Client: The target is a propeptide, PepSY and peptidase M4 protein from Saccharophagus degradans, possibly a single domain: MKTLTLLVSMGALCISLQTMAENHKVGATLNKKQALPISEIPANVLAAIKPLAPDLAIAQAEKEWKHGNVYIDVEGTLPNGQEIEFDLLQTGNTWQVVEVQRDLMWEATPQNVRDALVADSPKFKAKRIIESVQHGQNITVYEFYSVDADGKESRKEVKVEAGKAEVLQKEWQH

The starting minibinder is: MVDFKDPESLKEKLKTFRGRRRKRRFYVEQAQEFGYSRDQLREILEEVWDEEEGREMIRRVFER

Where is the site?

Consultant: Mostly on target strands, spanning acidic E75, E83 and E85, basic K127 and R128, and the stretch from V147 to R155. All structures and binding changes here are computed, not measured. Each round alters the best binder so far, the reference.

Client: What is the predicted verdict on G19T with F34M: tighter, looser or the same?

Consultant: Looser. In the binder's loop, T19 only grazes target K33. In helix 2, F34 rested against target D150 and G151, whereas M34 just brushes G151. The pose shifts, and either replacement could be responsible.

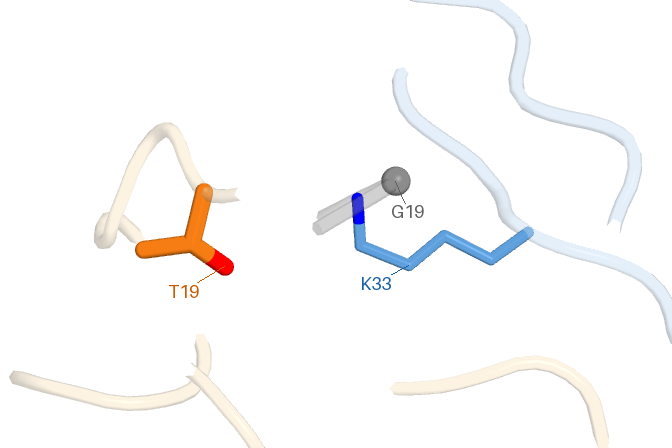
G19T near target K33, with the old side chain gray, the new orange and target residues blue. Here and below, any dashes link polar atoms that lie close in one sampled model; the discussion ignores those that don't recur across predictions.

Client: Does F26E with F34T gain or lose predicted affinity?

Consultant: It loses affinity. Helix 2's F26 lay against target K127 and R128; E26 forms a salt bridge with R128 but approaches the target's like-charged D103. T34 makes no lasting contact, and the pose moves.

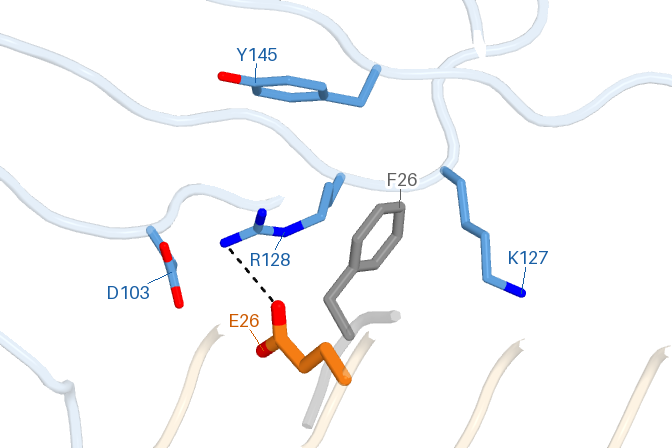
F26E among target D103, K127, R128 and Y145.

Client: Is modelled binding enhanced by M1G with R20N?

Consultant: No, essentially unaltered. G1 gives up packing against target E153 and S154, and loop residue N20 loses salt bridges to target D73 and E85, at little apparent cost.

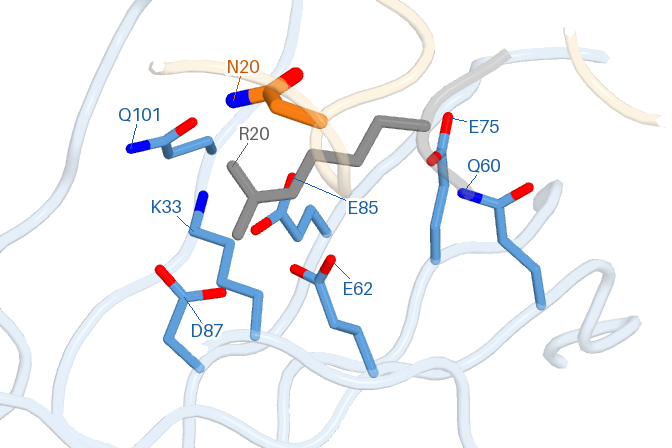
R20N near target K33, E62, E85 and Q101.

Client: With R20N alone, is the binder expected to hold on differently?

Consultant: Not really. Asparagine merely skims target Q60 and E85. Perhaps arginine's salt bridges barely repay the cost of immobilizing it and stripping away water.

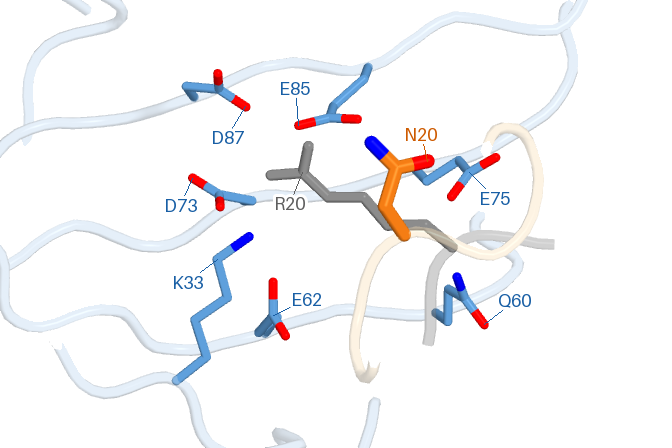
R20N near target Q60, D73 and E85.

Client: Does K23F with E46R damage the interface?

Consultant: Yes, predicted binding suffers. Helix 2's K23 hydrogen-bonded to target Q101 and leaned on R128; F23 finds no stable partner, and the binder sits differently. Position 46, in helix 3, has no steady contact either way, but may still contribute.

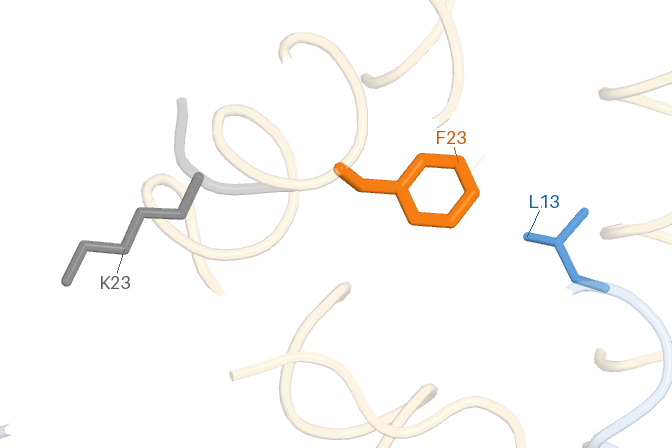
K23F, with poses overlaid and target L13 drawn.

Client: Tighter, looser or the same for V2H with R20E?

Consultant: Far looser, by prediction, with no reliable pose. Binder V2 had paired backbones with target E153. Glutamate at 20 may be repelled by target D73 and E85, though neither replacement is isolated.

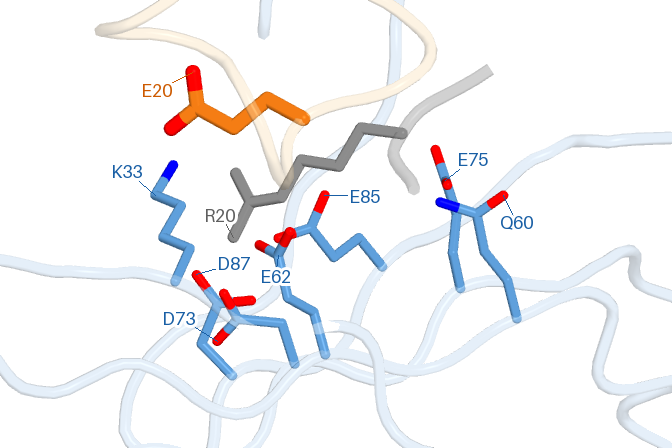
R20E near target D73, E75 and E85.

Client: Does F4L gain or lose computed affinity?

Consultant: Neither. In the N-terminal loop, leucine keeps the packing and backbone hydrogen bond with target G151 but leaves V147. Binder F26 now reaches V147, possibly compensating.

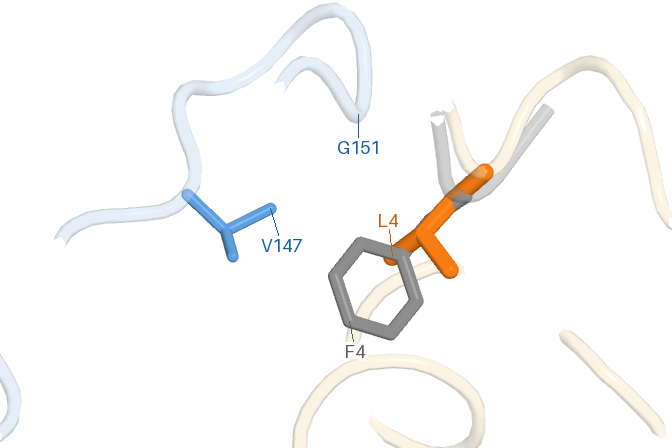
F4L beside target V147 and G151.

Client: Does Y27K enhance predicted binding?

Consultant: No, it is greatly diminished. Y27, in helix 2, lay against target E153 and hydrogen-bonded to it. Lysine yields no trustworthy pose, suggesting that opposite charge cannot substitute for the ring and hydroxyl.

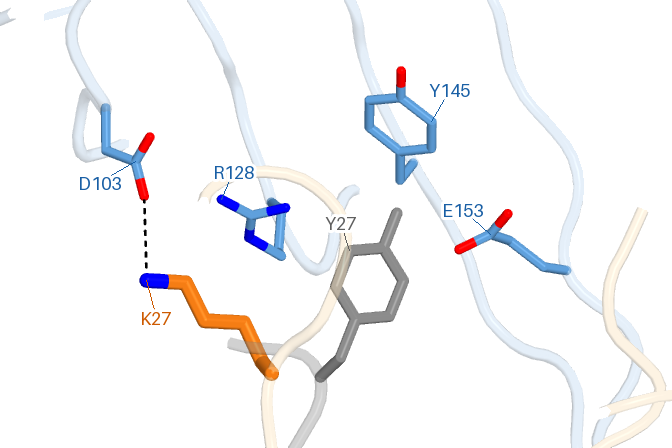
Y27K among target D103, R128, Y145 and E153.

Client: If we swap in R20S, does the modelled hold change?

Consultant: Yes, it holds on better, and this becomes the reference. Serine trades salt bridges with target D73 and E85 for hydrogen bonds to E75 and E85. The backbones of binder R18 and G19 now bond to target K33, so a smaller side chain may let the loop settle closer.

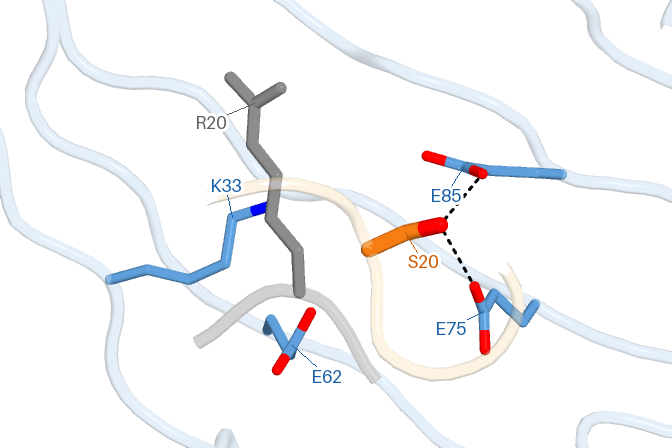
R20S among target K33, E62, E75 and E85, poses overlaid.

Client: Would F17V with K23S damage the interface?

Consultant: No, predicted binding benefits, and both join R20S in the reference. K23 touched target Q101, I130 and E143; S23 instead hydrogen-bonds to R128. The pose shifts, with binder R22 gaining a salt bridge to target E75 and binder S20 releasing target E85. Position 17, in helix 1, has no lasting contact before or after, but the credit cannot be divided.

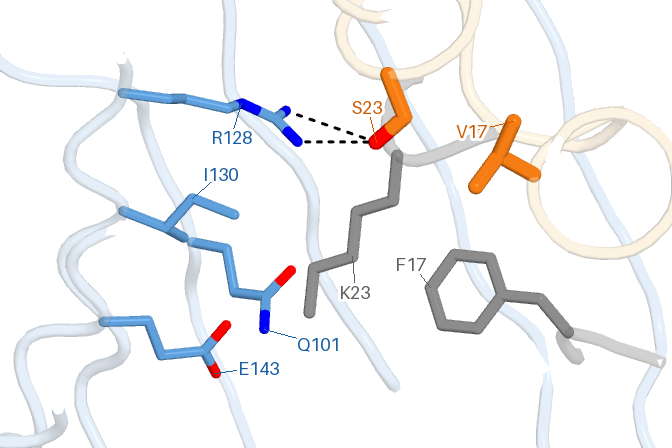
K23S and F17V, with target Q101, R128, I130 and E143.

Client: What is the verdict on F4L in this reference?

Consultant: Looser, in the prediction. Leucine retains the contacts with target V147 and G151, but the pose moves: binder M1 leaves target S154 and R155, and binder V2 loses a hydrogen bond to target E153. Tolerance for a replacement apparently depends on the surrounding sequence.

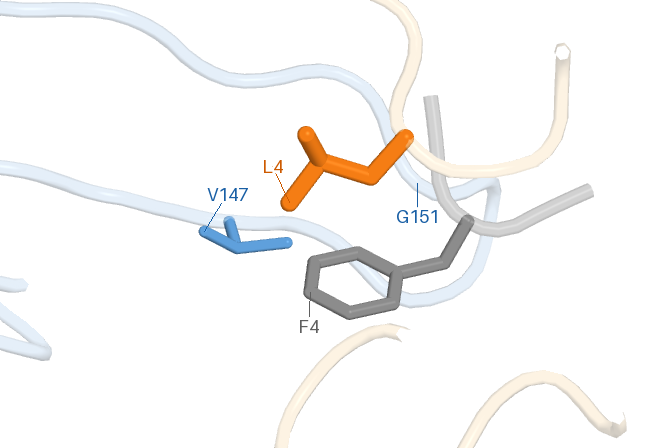
F4L with target V147 and G151.

Client: Does R21L gain or lose affinity?

Consultant: Neither; predicted affinity is conserved. This helix 2 position loses its salt bridge to target E83 and contact with A59, but keeps Q60 packing and a backbone bond to E75. Its charge seems dispensable.

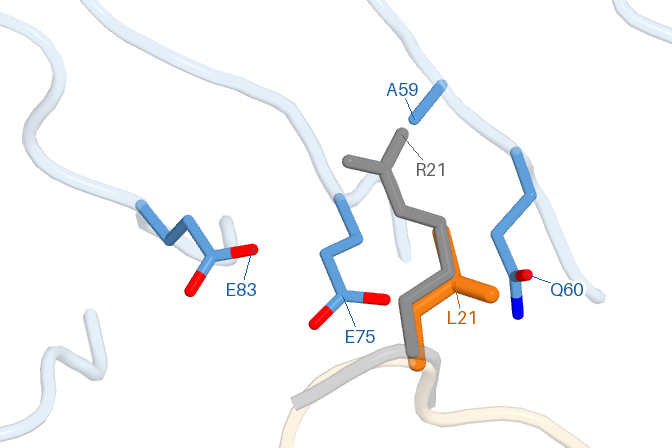
R21L among target A59, Q60, E75 and E83.

Client: Is computed binding enhanced by S20N?

Consultant: No, essentially unaltered. The hydrogen bond moves from target E75 to E85; either neutral donor seems to suit this acidic patch. The reference keeps serine.

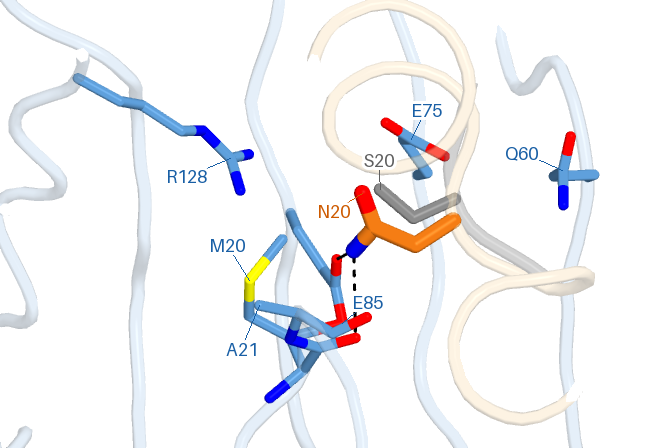
S20N near target Q60, E75 and E85.

Client: With F4L and R21L together, does the binder hold on differently?

Consultant: Yes, it is predicted to lose hold. L21 keeps only its backbone bond to target E75. L4 preserves its contacts, but binder M1 and V2 lose the same ones as with F4L alone, pointing toward that replacement.

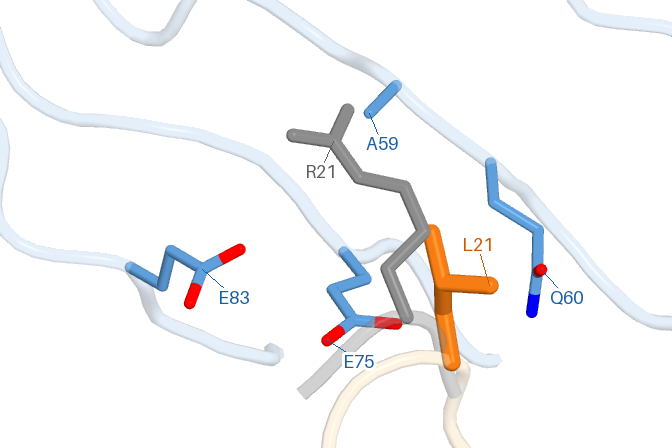
R21L beside target A59, Q60, E75 and E83.

Client: Can you tell me whether F34L damages the interface?

Consultant: Binding is expected to hold. The ring's packing against target D150 and G151 gives way to glancing contacts around V147, A149 and G151. Leucine's hydrophobic bulk may suffice.

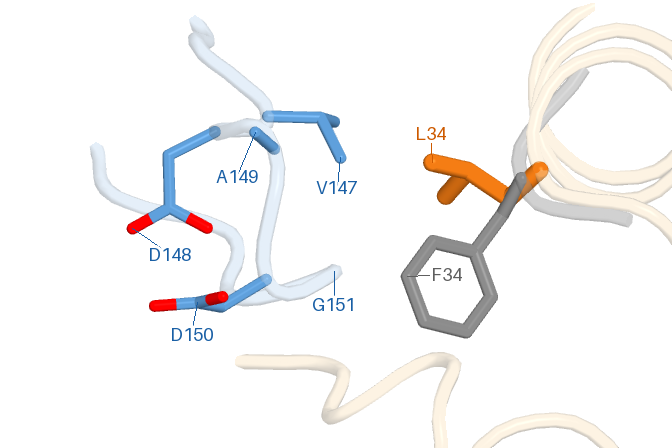
F34L beside target residues V147 through G151.

Client: And V2E: tighter, looser or the same?

Consultant: Far looser, as modelled, without a dependable pose. Valine both paired backbones with target E153 and nestled against it. Glutamate may repel E153, and it favors an extended backbone less than valine does.

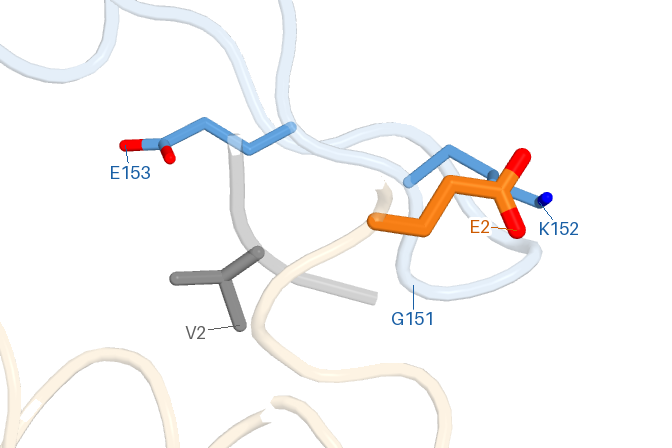
V2E laid onto the earlier pose, beside target G151, K152 and E153.

Client: Does F34H gain or lose predicted affinity?

Consultant: It loses a great deal. Histidine still meets target G151 but leaves D150. The pose shifts, breaking backbone bonds from binder T16 and G19 to target K33 and Q60. Since leucine is tolerated, polarity may be the problem.

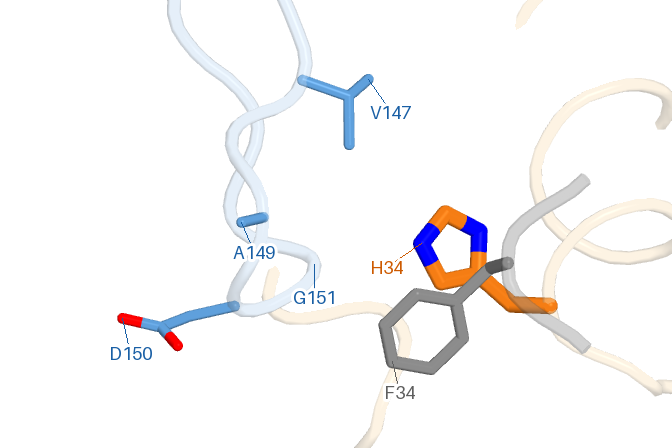
F34H near target V147, A149, D150 and G151.

Client: Does F26M enhance modelled binding?

Consultant: No, it is sharply diminished. Methionine keeps target R128 but exchanges K127 for I130 and Y145, while binder M1 and T16 lose contacts in a shifted pose. A flat ring may fit better against the long lysine and arginine side chains.

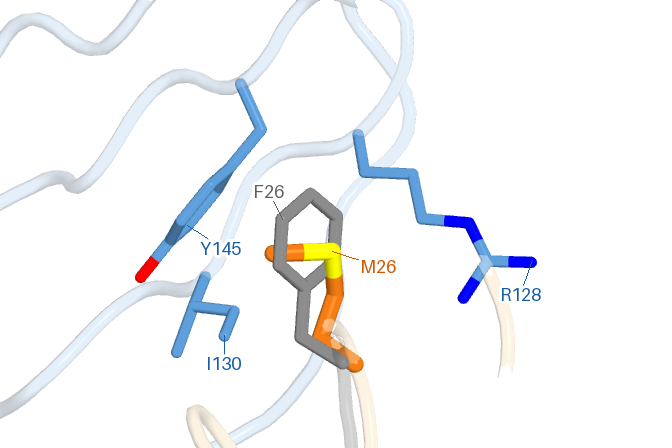
F26M near target R128, I130 and Y145, poses overlaid.

Client: Which design is best overall?

Consultant: The one carrying F17V, R20S and K23S, predicted to bind far better than the start: MVDFKDPESLKEKLKTVRGSRRSRRFYVEQAQEFGYSRDQLREILEEVWDEEEGREMIRRVFER

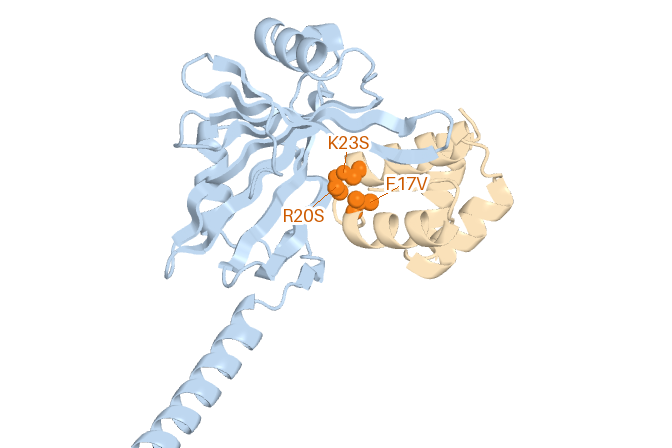
The final complex, target pale blue and binder pale orange, with side chains changed from the start as orange spheres.

Client: What does this target want from a binder?

Consultant: The predictions favor an N-terminal segment whose V2 and F4 pair backbones with target E153 and G151. In helix 2, they favor F26 against target K127 and R128, Y27 against target E153, and phenylalanine or leucine at 34. Small, polar serine suits position 20 beside the acidic patch, and also 23, at least alongside V17. Binder R22 and R25 supply salt bridges to that patch, while R21's charge appears optional.

They disfavor glutamate at 2 and possibly 20, histidine at 34, removing the rings at 26 or 27, and, in the final design, leucine at 4.